The target was the alpha-glycerophosphate oxidase C-terminal domain-containing protein of a Deltaproteobacteria bacterium, possibly a single domain of it: MSDQRLLSPLVPGRPEILAIVDWAVHRELAQTVCDVMVRRTQLYFRDTNQGLDATEAVADRMAELLGWDEDRRNEEVLRYQDEVALSRRWRDEL

The starting binder was a nanobody, numbered here sequentially along its chain: QVQLVESGGGLVQPGRSLRLSCAASGYISSTYSMAWYRQAPGKQRELVASIYGLGITDYADSVKGRFTISRDNGKNTVYLQMNSLKPEDTAVYYCNVRSGKYWGQGTQVTVSS

The two are predicted to dock like this:
């Protein structure tokens, strides 16, 4: 337990902590922010705001673990936000 | 690094409007989230509104329909339009960029008769 940030909640009030990103990358082979948010943690489905509050923290941690530069980190954030925007389009058009 | 300066706070009567601005200096990616938080005396800081890349927005239930967050990427500025203000909106309002990484100094909003 050498890095207290890893114990921080990804989304206030939810049990998922930043360390789950390390697990997803190392044990479940996540390679994208969408992998973590949709397929590994499923915050996309479980959180009322689809984990948007956590997206940048997840991306920043993945960048540290996988060696992403800032352009790749920003691309991954935008890709996840696009996924969320697409899912909300049908709700807003009902 | 990024410095944030809020403006637009003040004392207003219930039912009136205010518009908060937060100007960022330094590098800002269009993908960075921008948000307004508020903190009343003796209470925890709470999220009021967020705006993300692609223009996605979220609002606290207590402000939906009354507050509007917007951003101008050309000016590196985020705004909070606050309509139909209530005494319970009284707080220090803080600008935030990149999910808690950069914070402004806060601007006081007081809604009182």
């Amino acid at each position: 337990m050498s890095d207290q940030r890893l114990l921080s909640p990804l989304v206030p009030g939810r049990p998922e902590i930043l360390a789950i990103v390390d697990w997803a990358v190392h044990r479940e082979l996540a390679q994208t922010v969408c992998d973590v948010m949709v397929r590994r943690t499923q915050l996309y489905f479980r959180d009322t705001n689809q984990g948007l509050d956590a997206t940048e923290a997840v991306a920043d941690r993945m960048a540290e673990l996988l060696g992403w530069d800032e352009d790749r980190r920003n691309e991954e954030v935008l890709r996840y936000q696009d996924e969320v925007a697409l899912s909300r389009r049908w709700r807003d058009e009902l | 690094q990024v410095q944030l300066v809020e403006s637009g706070g003040g004392l207003v009567q219930p039912g009136r409007s205010l518009r908060l601005s937060c100007a960022a200096s330094g590098y800002i990616s269009s993908t960075y989230s921008m948000a307004w938080y508020r903190q009343a005396p003796g209470k925890q800081r709470e999220l009021v509104a967020s705006i993300y890349g692609l223009g996605i927005t979220d609002y606290a239930d207590s402000v939906k329909g009354r507050f509007t967050i917007s951003r101008d990427n050309g000016k590196n500025t985020v705004y909070l339009q606050m309509n139909s203000l209530k005494p319970e909106d009284t707080a220090v309002y803080y600008c935030n960029v990149r999910s808690g990484k950069y914070w402004g100094q806060g601007t006081q909003v007081t809604v009182s008769s």

The site was mostly helical. On the target, an acidic patch of D53, E56, D60 and E70 was accompanied by N49, L52 and R73, and by a stretch from N74 to R88 that mixed polar and nonpolar side chains. The binder initially met it with T31, Y32 and S33 in CDR1, Y52, G53, L54, I56 and D58 in CDR2, and R98 and S99 in CDR3. All structures and binding outcomes here were computed rather than measured.

## Candidate 1: Y27Q and L54Y

With Y27Q and L54Y, the predicted interaction with the target was strengthened. In CDR2, Y54 kept the leucine's contacts with target L78, Q81 and D82 and also reached A85, while binder Y52 settled against target Q81. In CDR1, Y27 had only grazed target N74, and Q27 made no lasting contact. The broader ring at 54 was the likelier contributor, though untested alone. Both substitutions were carried forward.

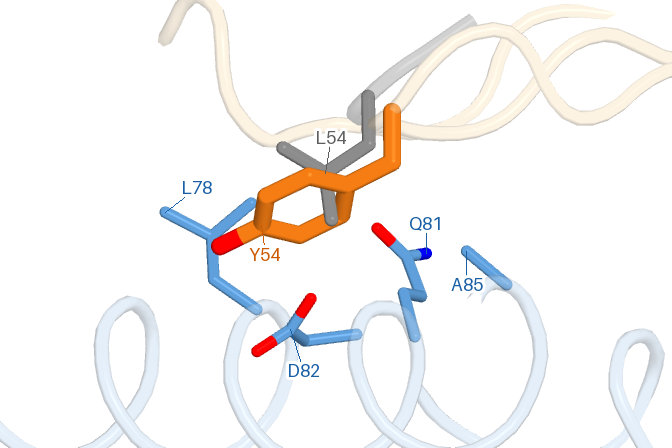
L54Y beside target L78, Q81, D82 and A85, with the old side chain gray, the new one orange and target residues blue. Dashes in these pictures mark polar contacts in a single prediction; the discussion ignores those that don't recur across predictions.

## Candidate 2: Y32H and S99H

Once Y32H and S99H were present, the binder's modelled hold loosened sharply. Position 32 stayed marginal with either side chain. Binder S99 had hydrogen-bonded to target E56 through both backbone and hydroxyl, whereas H99 gave up those bonds and engaged target D53. Losing the grip on E56 may have been the main cost.

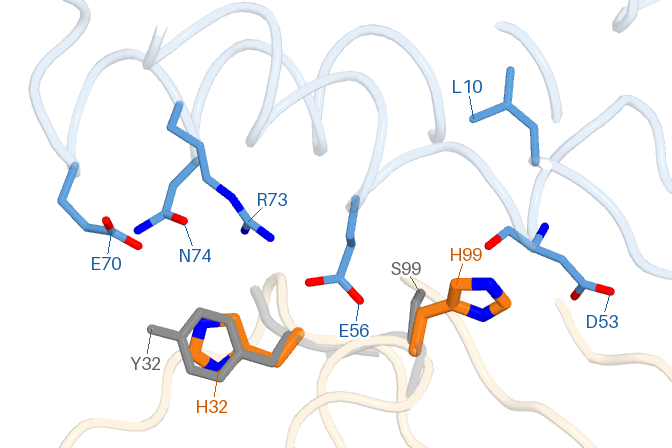
S99H and Y32H near target D53, E56, E70, R73 and N74.

## Candidate 3: Y54R and S99A

Computationally, the binder carrying Y54R and S99A bound less well than the best design so far. R54 formed a salt bridge with target D82 but lost the tyrosine's contacts with L78 and A85. A99 kept the backbone bond to target E56 but had no hydroxyl to offer. The new charge pair apparently did not repay these losses.

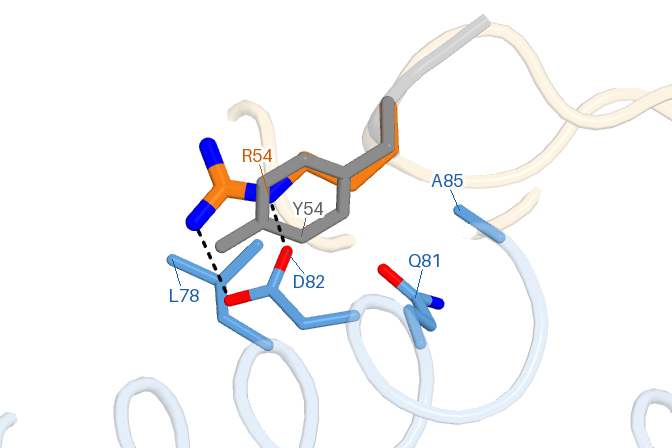
Y54R beside target L78, Q81, D82 and A85.

## Candidate 4: G53S and R98Y

G53S with R98Y made predicted binding deteriorate greatly, and the binder could not be placed reliably. Binder G53 had bonded through its backbone to target Q81, while R98 had formed salt bridges with target D60 and E70. Tyrosine cannot supply that charge, and serine may have crowded a close backbone approach, but without a trustworthy structure both explanations remained conjecture.

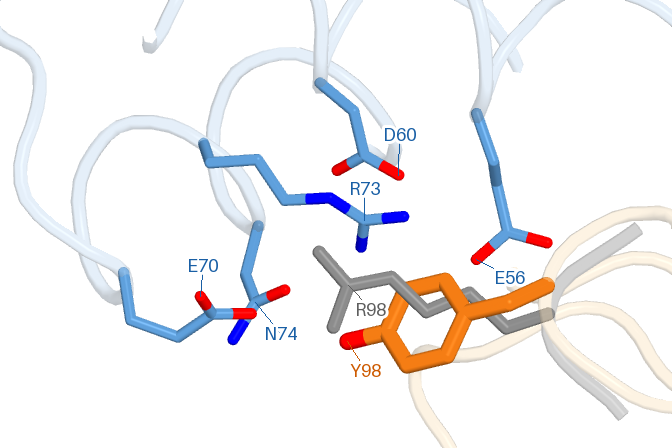
R98Y laid onto the earlier design's pose, near target E56, D60, E70 and R73.

## Candidate 5: S33G and S99L

The S33G and S99L variant was predicted to bind far less strongly than the best design so far. Both positions kept their backbone bonds to target E56, but the serines' side-chain bonds to it vanished. Hydroxyls are natural partners for a carboxylate, and a new bond from binder Y52 to target N49 seemingly could not replace them.

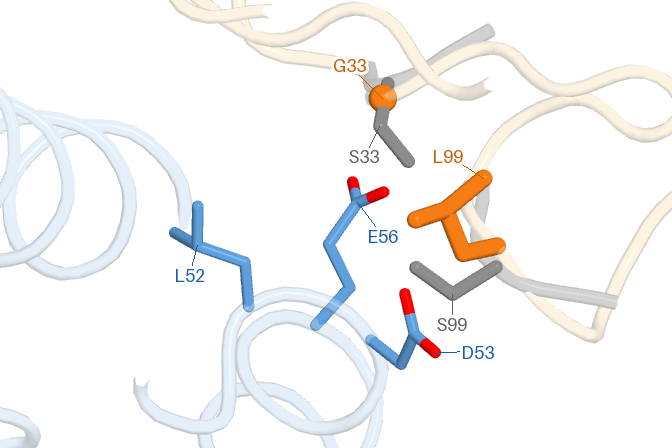
S99L and S33G near target L52, D53 and E56.

## Candidate 6: Y52F and G53A

In the Y52F and G53A variant, the computed interaction was roughly preserved. Binder F52 still lay against target L52 and Q81. It lost the tyrosine's hydrogen bond to target D53, but binder S50 took up that partner, perhaps compensating. Binder A53 kept the backbone bond to target Q81, suggesting room for a methyl group. Neither substitution was retained.

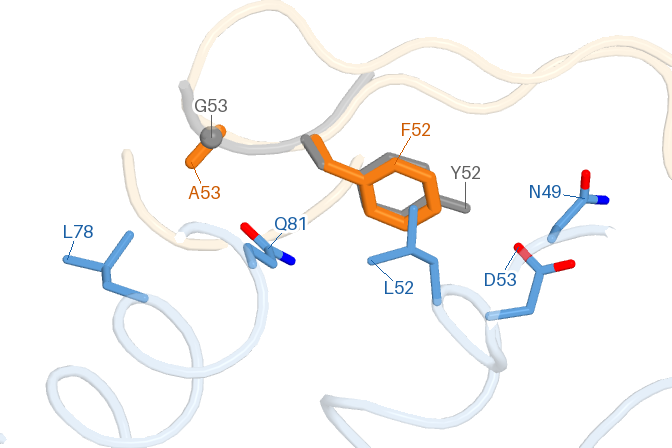
Y52F and G53A near target N49, L52, D53, L78 and Q81.

## Candidate 7: Y54N and I56L

With Y54N and I56L in place, the binder's predicted hold tightened. N54 traded the ring's broad contact for hydrogen bonds to target Q81, including its backbone, and to D82. A short amide, able both to donate and to accept, plausibly suited this polar part of the helix. Binder L56 left target Q81 but stayed against the nonpolar V84 and A85, and binder S99 gained a bond to the backbone of target D53. The pair was carried forward, its individual shares unknown.

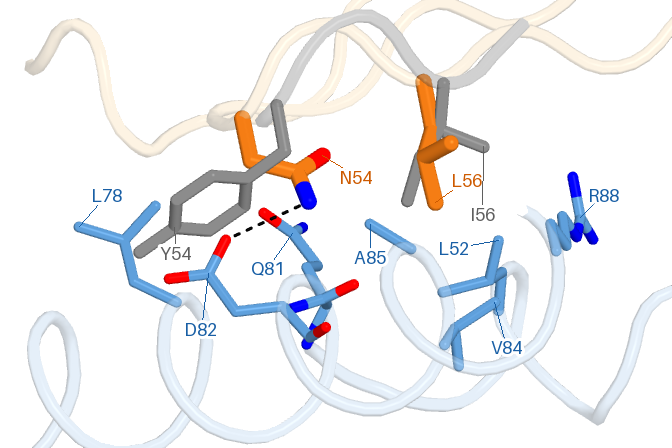
Y54N and I56L beside target L78, Q81, D82, V84 and A85.

## Candidate 8: Y32K and R98I

In the model, the binder carrying Y32K and R98I bound less favorably than the best design so far. K32 made a salt bridge with target E56 but sat near the like-charged R73. I98 touched target D53 in place of the arginine's bridges to D60 and E70, and binder S99 lost its backbone bond to E56. A positive charge in CDR1 did not appear to stand in for the one in CDR3.

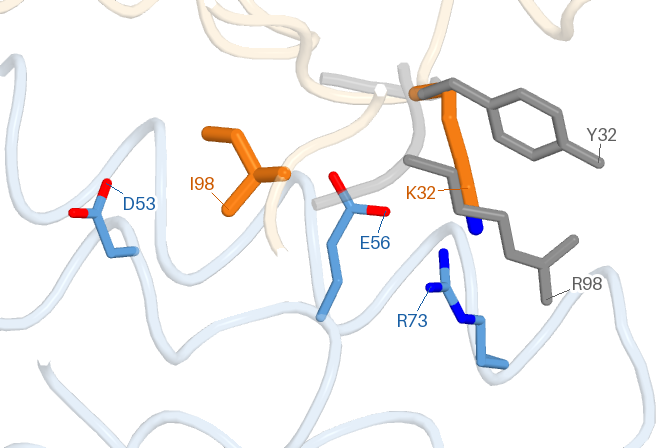
R98I and Y32K near target D53, E56 and R73, with the old binder laid onto the new pose.

## Candidate 9: L56Y and R98D

Predicted binding fell steeply with L56Y and R98D. Binder D98 lost the salt bridges and put a negative charge near target E56, probably a repulsive arrangement. Binder Y56 hydrogen-bonded to target R88 but left V84. Other contacts rearranged as well, and the bonds from binder S33's side chain to target E56 and from binder Y52 to target D53 were lost.

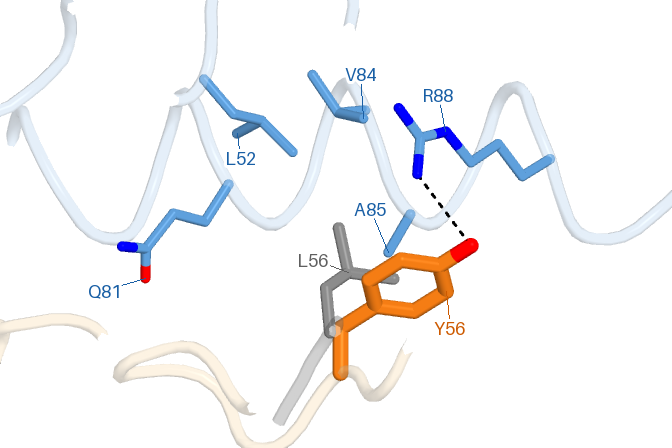
L56Y beside target V84, A85 and R88.

## Candidate 10: G53F and R98N

The G53F and R98N variant was expected to bind far more weakly, and no dependable binding arrangement emerged. A phenyl ring may not have fitted where the binder's glycine approached target Q81, and asparagine lacks the reach and charge that R98 brought to target D60 and E70. Either could have been responsible.

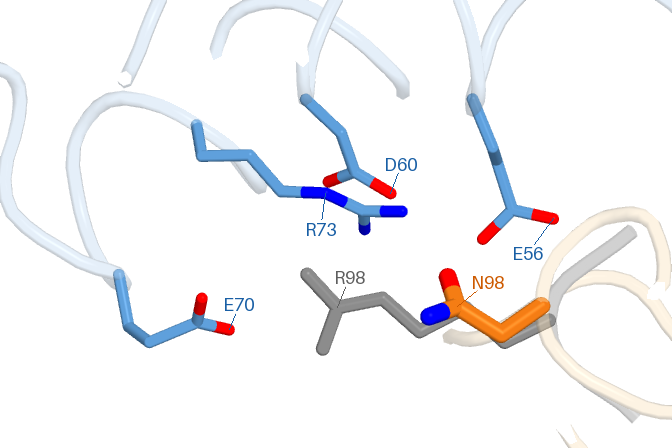
R98N laid onto the earlier design's pose, near target E56, D60, E70 and R73.

## Candidate 11: T31M and N54S

T31M together with N54S greatly weakened the modelled interaction. Binder T31 had rested against target N74, V77 and L78, and the longer, unbranched methionine lost V77. S54 still bonded to target Q81 but no longer to D82 or to the Q81 backbone, and binder Y52 slipped off Q81. Small losses of fit in both loops may have added up.

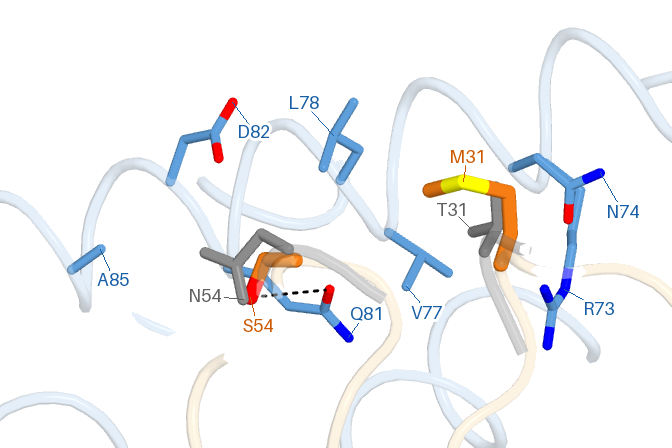
T31M and N54S beside target N74, V77, L78, Q81 and D82.

## Candidate 12: Y32M and R98S

Given Y32M and R98S, the binder's computed hold loosened. M32, like the tyrosine, hardly engaged the target. S98 hydrogen-bonded to target E56 but made no link to D60 or E70, and neighboring S99 lost its backbone bond to E56. A short polar residue seemed a poor replacement for a long, charged one.

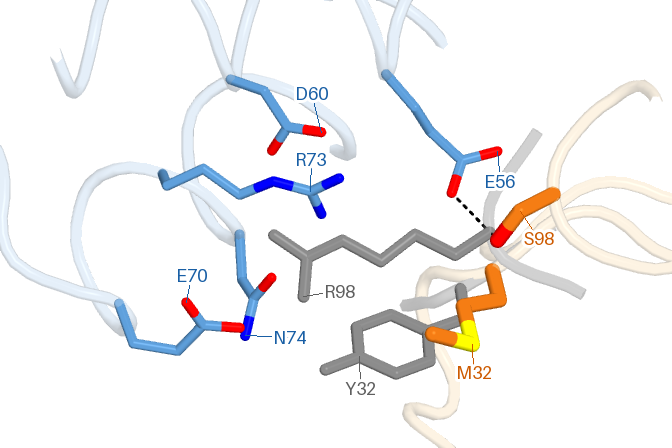
R98S and Y32M near target E56, D60, E70, R73 and N74.

## Candidate 13: G53W and L56A

Computationally, the binder carrying G53W and L56A fared far worse than the best design so far, with no credible placement on the target. Tryptophan may have obstructed the backbone approach to target Q81, while alanine would offer less surface to target V84 and A85. Neither idea could be checked against contacts.

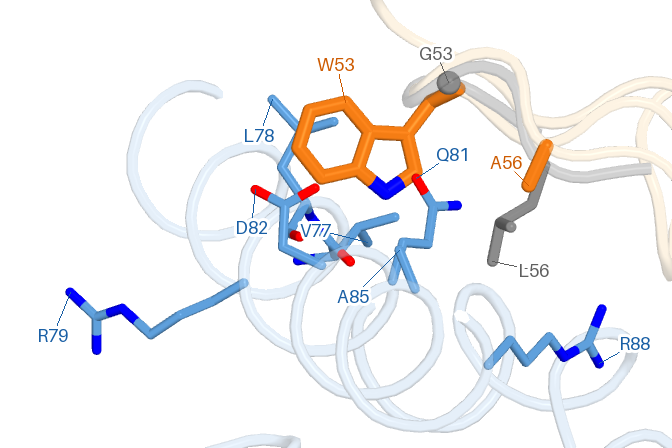
L56A and G53W laid onto the earlier design's pose, near target L78, Q81, D82 and A85.

## Candidate 14: L56F and T57D

With L56F and T57D, predicted binding declined markedly. Like the tyrosine before it, binder F56 left target V84 and lay against A85 and R88. T57 had merely brushed target R88, and D57 found no stable partner. Binder Y52 lost its bond to target D53 and binder R98 its bridge to target E70, suggesting a disturbance well beyond the substituted positions.

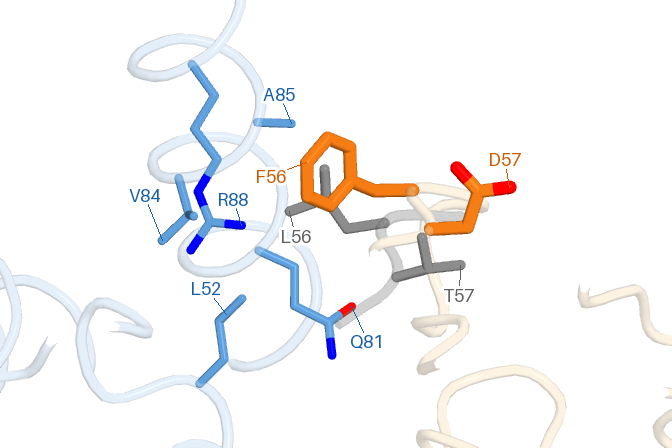
L56F and T57D near target V84, A85 and R88.

## Candidate 15: S33T and L56F

The S33T and L56F variant was predicted to bind less strongly than the best design so far. Binder T33 kept the serine's bonds to target E56 and added one to Q81. Binder F56 again shifted from target V84 toward R88, and again binder Y52 lost target D53 and binder D58 lost target N49. The recurrence pointed toward the phenylalanine as the liability.

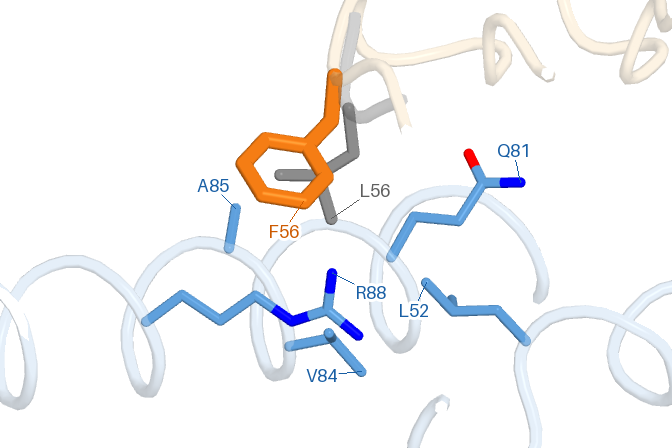
L56F beside target V84, A85 and R88.

## Candidate 16: S50H and R98Q

In the S50H and R98Q variant, the modelled interaction was weakened. Binder position 50 only skimmed target D53, before and after. Q98 retained contact with target E56 but not the salt bridges to D60 and E70, and binder S99 lost its backbone bond to E56. Even a fairly long polar side chain seemed insufficient without the charge.

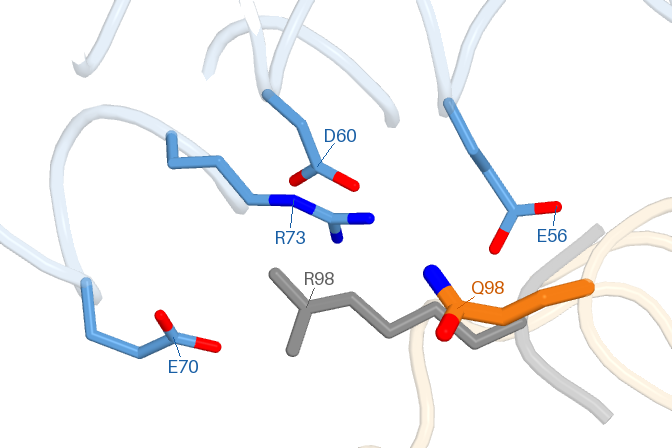
R98Q near target E56, D60, E70 and R73.

## Candidate 17: T31V and G53A

With T31V and G53A present, the binder's predicted hold stayed about the same. V31 matched the threonine's contacts with target N74, V77 and L78, implying that the branched shape mattered more than the hydroxyl. Binder A53 again kept the backbone bond to target Q81, although neighboring N54 lost its own. The pair was not carried forward.

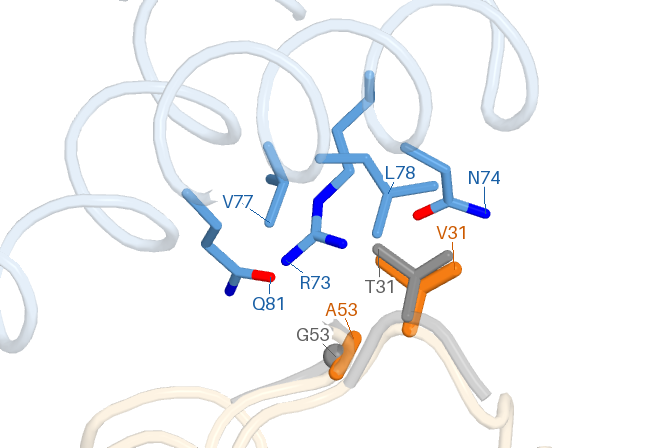
T31V and G53A beside target N74, V77, L78 and Q81.

## Candidate 18: L56W and D58E

In the calculation, the binder carrying L56W and D58E bound far less favorably than the best design so far. Binder E58 kept the aspartate's salt bridge with target R88 and hydrogen-bonded to N49. Binder W56 followed the other aromatics, leaving target V84 for R88, and binder Y52 once more lost target D53. The bulky ring was the likelier cause.

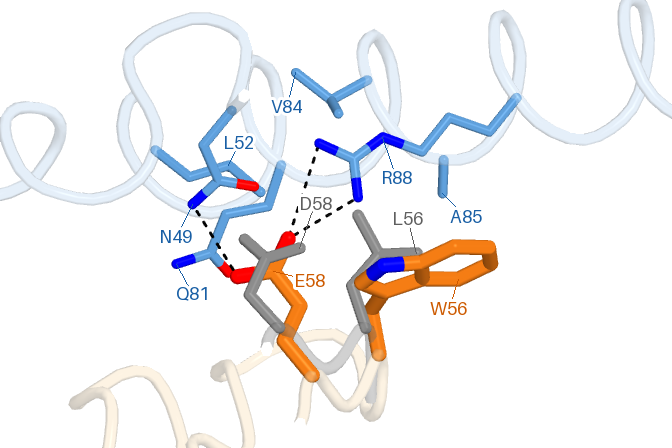
L56W and D58E near target N49, V84, A85 and R88.

## Candidate 19: S33D and D58N

Predicted binding improved with S33D and D58N. Binder D33 kept the backbone bond to target E56 and gained a hydrogen bond to Q81, but replaced the serine's hydroxyl bond with a like charge beside E56. N58 stayed against target N49 while giving up the salt bridge with R88, and binder Y52 gained a bond to N49. The new hydrogen bonds may have helped, but the contacts did not fully explain a gain made despite less favorable charge pairing. Both substitutions were kept.

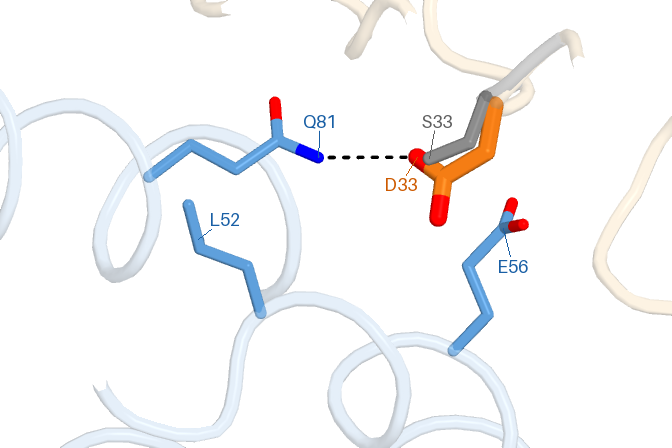
S33D near target L52, E56 and Q81.

## The resulting design

Candidate 19 was the best overall, differing from the start by Y27Q, S33D, L54N, I56L and D58N. Its interface was modelled with confidence, and its predicted binding was far better than the starting design's.

Its sequence was: QVQLVESGGGLVQPGRSLRLSCAASGQISSTYDMAWYRQAPGKQRELVASIYGNGLTNYADSVKGRFTISRDNGKNTVYLQMNSLKPEDTAVYYCNVRSGKYWGQGTQVTVSS

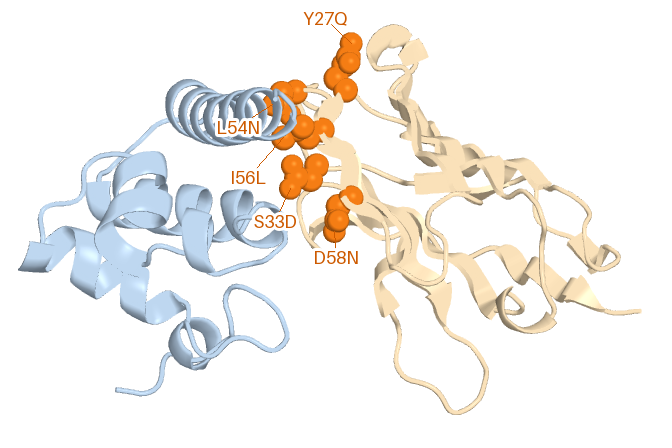
The whole final complex, with the target pale blue, the binder pale orange and the side chains that differ from the start as orange spheres.

## What the target asked of a binder

Because substitutions came in pairs, each preference was an inference. At the target's acidic patch, the predictions favored arginine at binder position 98, bridging D60 and E70; every candidate that replaced it fared worse. They also favored serine at 99 and a small polar residue at 33, aspartate in the best design, both with backbones bonded to target E56.

Around target Q81, the predictions favored glycine or alanine at binder position 53 and asparagine at 54, which also bonded to D82. Nonpolar contact came from threonine or valine at binder 31 against target V77 and L78, an aromatic ring at binder 52 against target L52, and leucine at binder 56 against target V84 and A85. Asparagine served at binder 58, where a salt bridge to target R88 appeared dispensable.

The changes to avoid, on these predictions, were removing the positive charge at binder 98, removing the hydroxyl at 99, going larger than alanine at 53, and putting an aromatic ring at 56.